Engineer: The target is the QsdR TetR regulatory C-terminal domain-containing protein from Kineosporia.

Target sequence: MFTSRTVLAPEVVLRGAALHFGRHSTLDMDLLAGELAVSRATLYRAVGSRDKLLGEVFGMISRRLFASARARVGPITGPADVLALTRAYIGLLDAAHQLRTFMAADPQIASRVLFTTAGETQRTSVTEQAQVFREAGLKGEDLERRAFLYVRIVESVIFAELLGAGPLKLTDAEPALRALLD

Starting minibinder: MEKILELQKEFLKIFGSDMKDLASKLENAKTEEERKAIKKDFRKRLEEKAEALDKVIESYLKKEE

Analyst: All structures and outcomes here come from comparing computed predictions, not from measurement.

Engineer: Binder E51, in helix 2, only grazes target R145. What does E51D do?

Analyst: Predicted binding is improved, and this becomes the working design. D51 forms a salt bridge with R145, so the shorter side chain probably places its negative charge better.

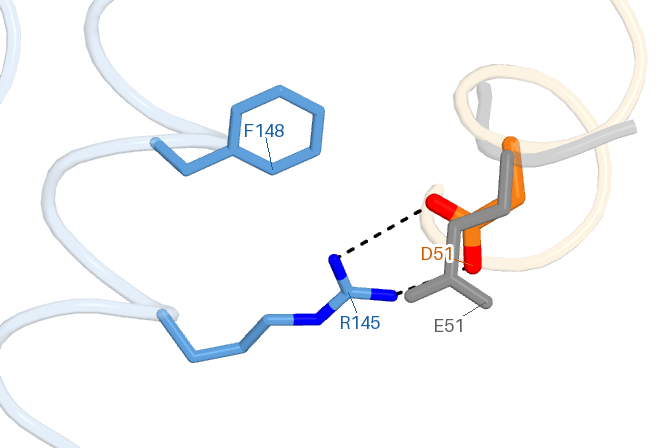
E51D near target R145 and F148, with the old side chain gray, the new one orange and target residues blue. Dashes in these pictures mark polar contacts in a single prediction; the discussion ignores those that don't recur across predictions.

Engineer: What about E2R+I57Y+L61V? Binder E2 rests on target Q108, I57 on target F115 and L61 on target T116.

Analyst: The calculation favors it, so all three mutations join the working design. Y57 covers target F115 and A118, V61 meets F115, and R2 only brushes Q108. The aromatic ring plausibly buries more nonpolar surface, though no mutation can be credited alone.

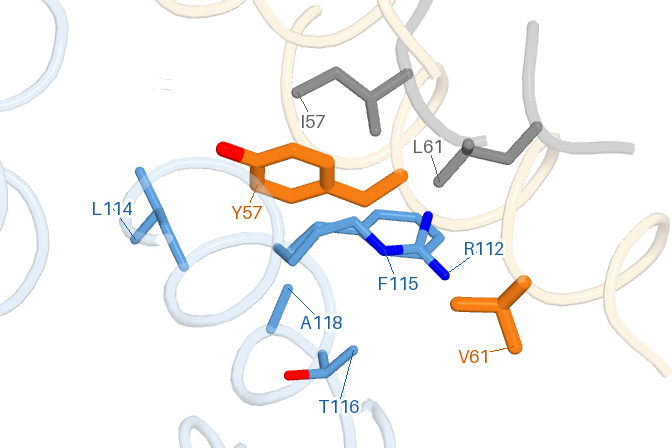
I57Y and L61V near target F115, T116 and A118.

Engineer: And M1K+L53G+D54Q? Binder M1 touches target R112 and L53 touches target R152, while D54 meets target F148 and salt-bridges R152.

Analyst: It is predicted to bind worse. K1 and G53 have no lasting contacts, and Q54 just skims target Q122, F148 and R152. Lost packing, the missing salt bridge and glycine's tendency to loosen helices could all contribute.

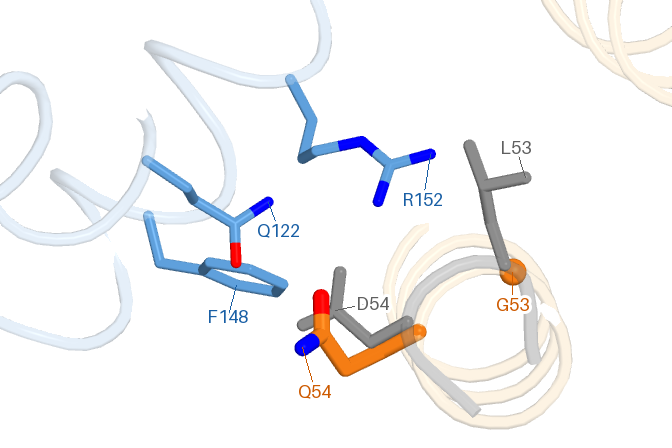
D54Q and L53G near target Q122, F148 and R152.

Engineer: Binder K13 lies against target A165, L22 against target P175 and A176, and V61 against target F115. How does K13Y+L22H+V61Y fare?

Analyst: Predicted binding is greatly reduced. Y13 hardly reaches A165, Y61 moves to target T116, and H22 keeps leucine's partners. Polar histidine may suit that nonpolar patch poorly, but either tyrosine could share the blame.

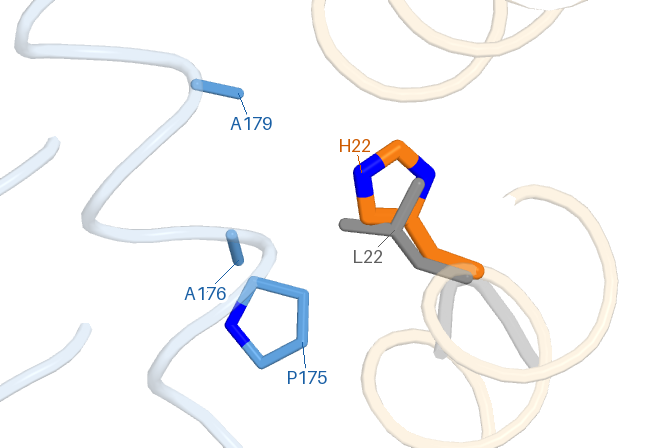
L22H near target P175, A176 and A179.

Engineer: Take A23E+L53I+Y57I. Binder A23 contacts target P175, L53 target R152, and Y57 target F115 and A118.

Analyst: This mutant is strongly disfavored by the calculation. E23 still meets P175, but I53 loses R152 and I57 keeps only F115. The beta-branched isoleucines seem to cover less of this surface.

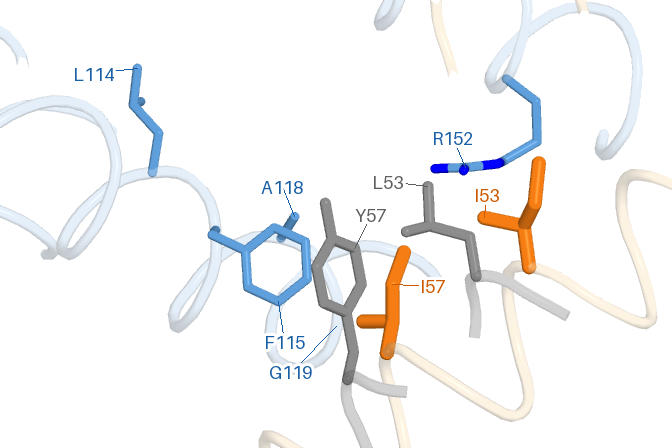
Y57I and L53I near target F115, A118 and R152.

Engineer: What happens with R2Q+L53P+E64A? Binder L53 leans on target R152, while R2 and E64 lightly touch target Q108 and F115, respectively.

Analyst: Predicted binding is reduced. Q2 still brushes Q108, P53 only grazes F115 and R152, and A64 has no stable partner. Proline probably disturbs helix 2 as well as giving up leucine's packing.

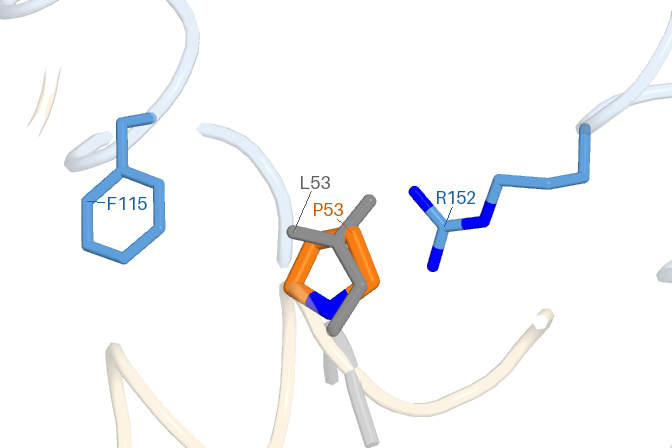
L53P near target F115 and R152.

Engineer: Consider M1W+K39H+D54Y. Binder M1 touches target R112, and binder K39 and D54 form salt bridges with target D182 and R152, respectively.

Analyst: It is predicted to bind much worse, and the binder shifts position. W1 meets target T116, H39 hydrogen-bonds to D182, and Y54 lies against target R145 and F148. Losing both salt bridges is a likely cost.

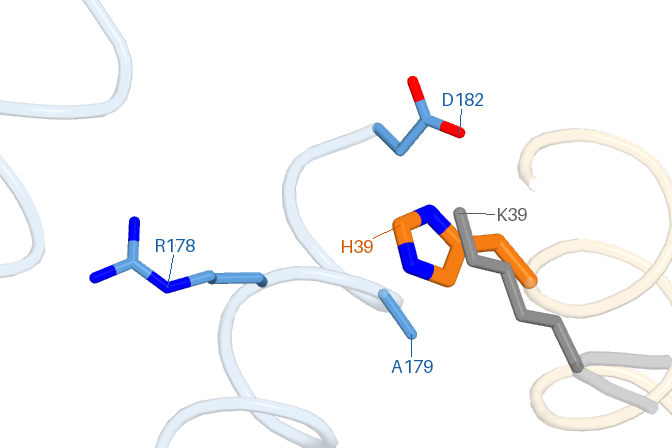
K39H near target R178, A179 and D182.

Engineer: How about Q8M+L22V+Y57I? Binder Q8 hydrogen-bonds to target S111, including its backbone. L22 touches target P175 and A176, and Y57 target F115 and A118.

Analyst: The calculation strongly disfavors it. M8 settles on F115, V22 keeps only A176, and I57 only F115. Methionine cannot replace glutamine's hydrogen bonds, which may compound the thinner packing.

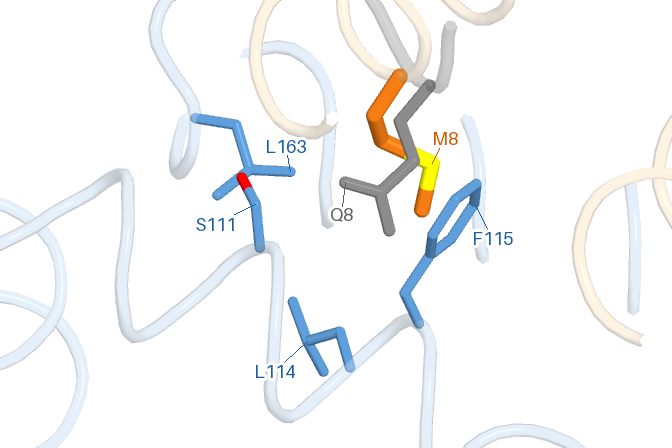
Q8M near target S111, F115 and L163.

Engineer: Binder M19 sits among target I153, A173 and A176. What does M19I do alone?

Analyst: Predicted binding is reduced. I19 keeps those partners and adds target L168, so its own contacts don't explain the result. Flexible methionine may simply fit better, since with isoleucine binder L22 loses target P175.

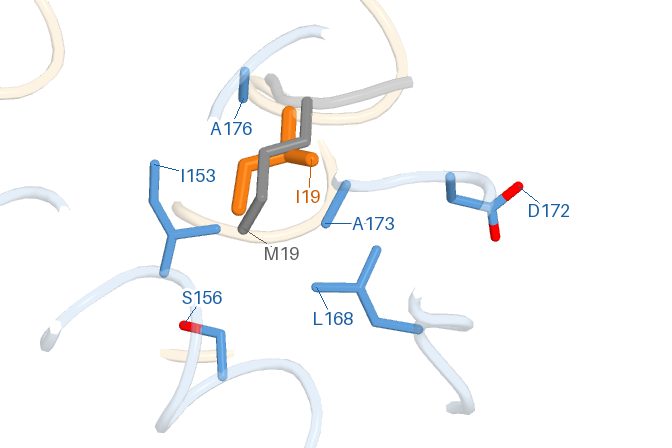
M19I near target I153, L168, A173 and A176.

Engineer: And K39Q? Binder K39 rests on target A179 and forms a salt bridge with target D182.

Analyst: That mutant is predicted to bind worse. Q39 retains A179 but loses the bridge. With no other mutation involved, this suggests the positive charge is useful here.

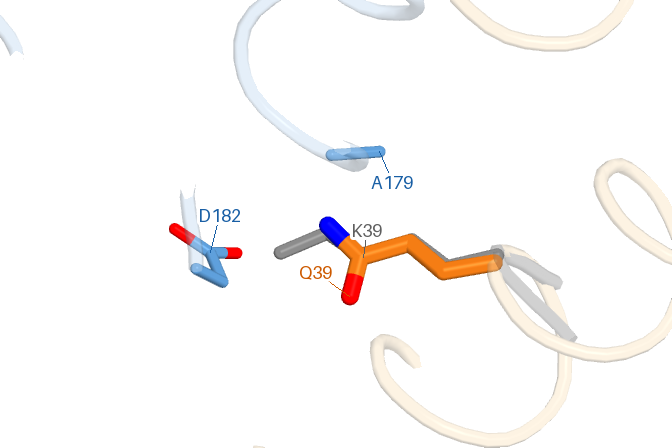
K39Q near target A179 and D182.

Engineer: What of R2K+L12V+L46R? Binder R2 brushes target Q108, L12 nestles among target S156, F159, A160 and L163, and L46 meets target L149 and I153.

Analyst: Predicted binding is sharply reduced. The binder cannot be placed reliably, so its new contacts are unknown. Plausibly, valine underfills one largely nonpolar site while arginine brings charge into another.

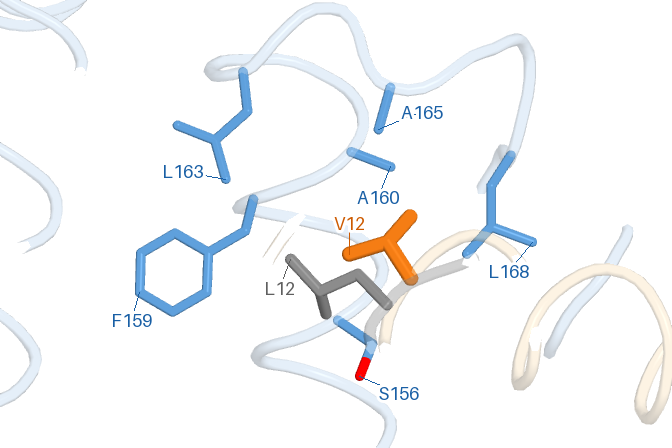
L12V near target S156, F159, A160 and L163.

Engineer: Binder K13 touches target A165, G16 grazes target L168, and E47 meets target L149 and salt-bridges target R145. How does K13R+G16K+E47L do?

Analyst: It is heavily disfavored by the calculation. K16 contacts L168 and hydrogen-bonds to the backbone of target A165, G166 and P167. However, R13 loses contact, L47 keeps its packing without the bridge, and binder Q8 lets go of target S111. Those losses may outweigh the new bonds.

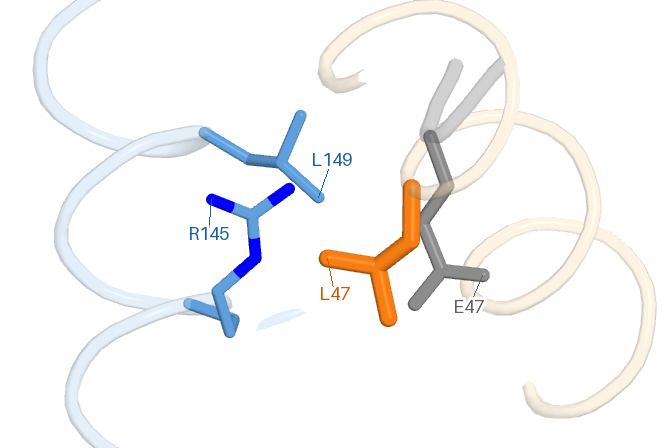
E47L near target R145 and L149.

Engineer: And L12E+R43H+A50R? Binder L12 occupies the patch around target A160, and A50 touches target F148. Binder R43 salt-bridges target D142 and contacts target L149, close to the like charge of target R146.

Analyst: This one is predicted to bind far worse, with no trustworthy placement to read contacts from. Burying glutamate at position 12 is a likely problem, as are crowding at 50 and removing arginine's charge at 43.

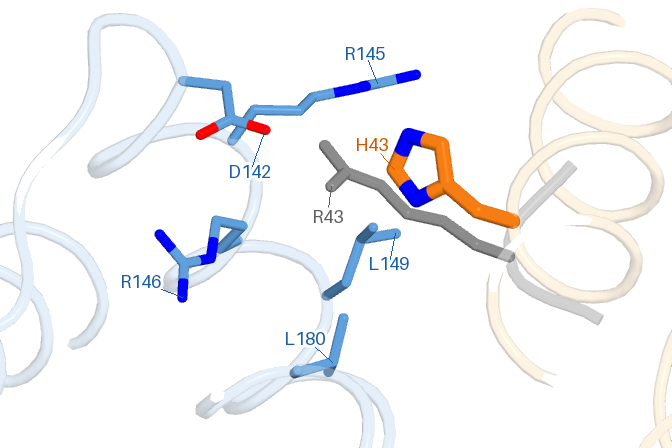
R43H, laid onto the working design's pose, near target D142, R146 and L149.

Engineer: R43M+A50S+Y57L also replaces the binder residues contacting target D142 and F148, plus the tyrosine on target F115 and A118. What results?

Analyst: Predicted binding is reduced. M43 meets target L180, S50 hydrogen-bonds to target R152, and L57 keeps only F115. The new contacts apparently don't repay the lost salt bridge and aromatic ring.

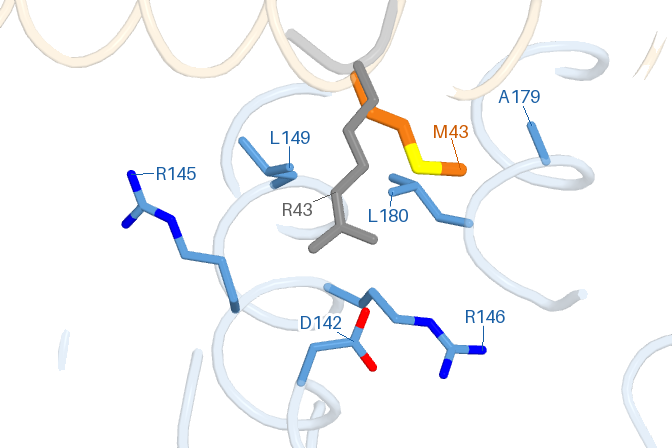
R43M near target D142, R146 and L180.

Engineer: What about L5I+Q8E+L46I? Binder L5 contacts target P107, Q108, S111 and L163, Q8 hydrogen-bonds to S111, and L46 spans target L149 and I153.

Analyst: The calculation strongly disfavors it, and the binder sits differently. I5 moves to target F115, E8 salt-bridges target R152, and I46 loses I153. The new charge and altered branching may draw helix 1 out of place.

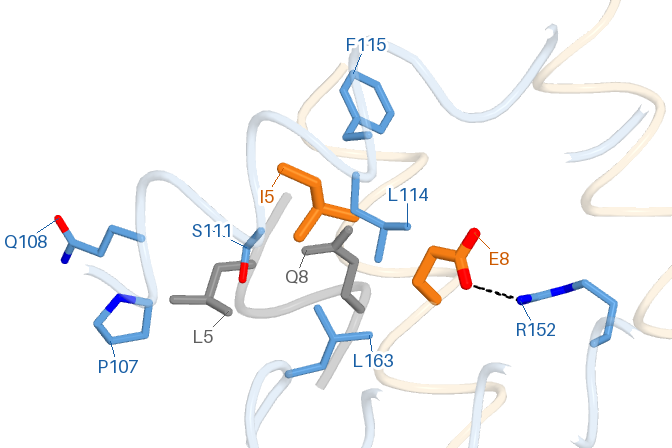
Q8E and L5I near target S111, F115, R152 and L163.

Engineer: Take L22I+L46Y+L53M. These binder leucines touch, in order, target P175 and A176, target L149 and I153, and target R152.

Analyst: It is predicted to bind worse. Y46 keeps its partners and adds R152 and a hydrogen bond to the I153 backbone, but I22 loses P175 and M53 has no lasting contact. Those losses could mask a useful ring, or the hydroxyl may be costly to bury.

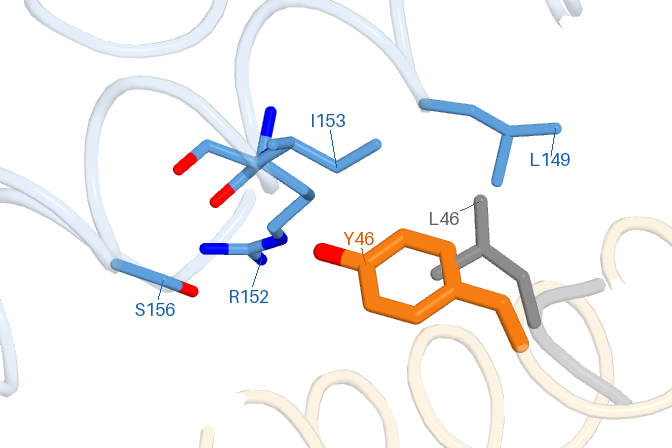
L46Y near target L149, R152 and I153.

Engineer: And G16I+L46F+E65Q? Binder G16 grazes target L168, L46 lies on target L149 and I153, and terminal E65 has no stable partner.

Analyst: Predicted binding is improved, making this the working design. I16 rests against target A165 and L168, F46 spans target L149, R152 and I153, and Q65 stays free. Fuller nonpolar packing probably helps, though the individual effects aren't separated.

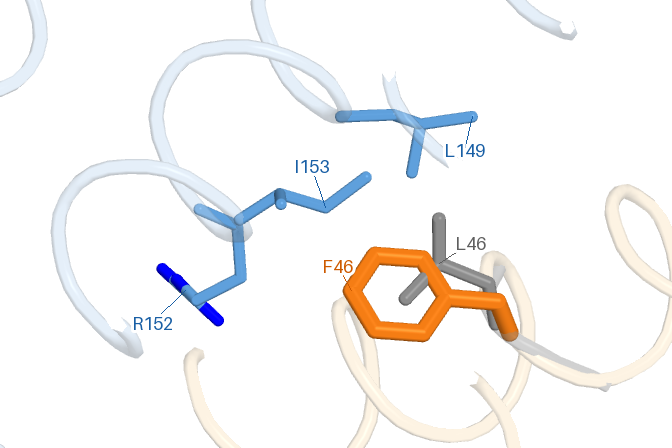
L46F near target L149, R152 and I153.

Engineer: Which design is best overall?

Analyst: The one carrying E2R+G16I+L46F+E51D+I57Y+L61V+E65Q. It is predicted to bind far better than the start, with a confidently modelled interface.

Final sequence: MRKILELQKEFLKIFISDMKDLASKLENAKTEEERKAIKKDFRKRFEEKADALDKVYESYVKKEQ

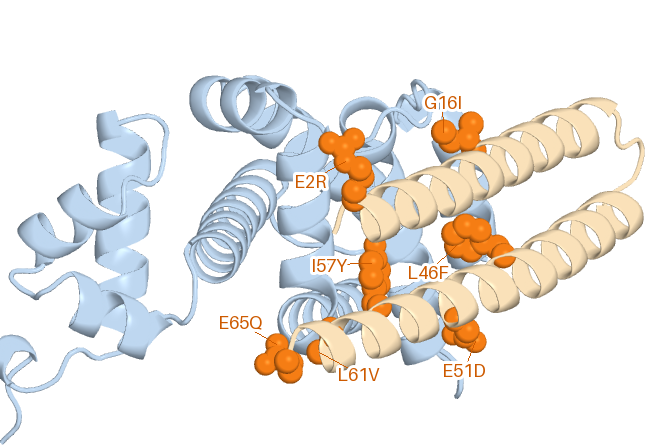
The final complex, with the target pale blue, the binder pale orange and side chains that differ from the start as orange spheres.

Engineer: What does this target want from a binder?

Analyst: The predictions favor nonpolar packing along both binder helices. On helix 1, that means leucines at 5, 12 and 22, isoleucine at 16 and methionine at 19, with Q8 hydrogen-bonding to target S111. On helix 2, it means F46 over target L149 and I153, a small residue at 50, L53 against target R152, and Y57 on target F115 and A118.

They also favor matched charges: binder K39 and R43 opposite target D182 and D142, binder E47 and D51 opposite target R145, and binder D54 opposite target R152. Only the preferences at 19, 39 and 51 rest on single mutations; the rest are inferred from combinations. By these predictions, avoid removing those salt bridges, putting charge at 12 or 46, swapping interface leucines for beta-branched residues, or placing glycine or proline at 53.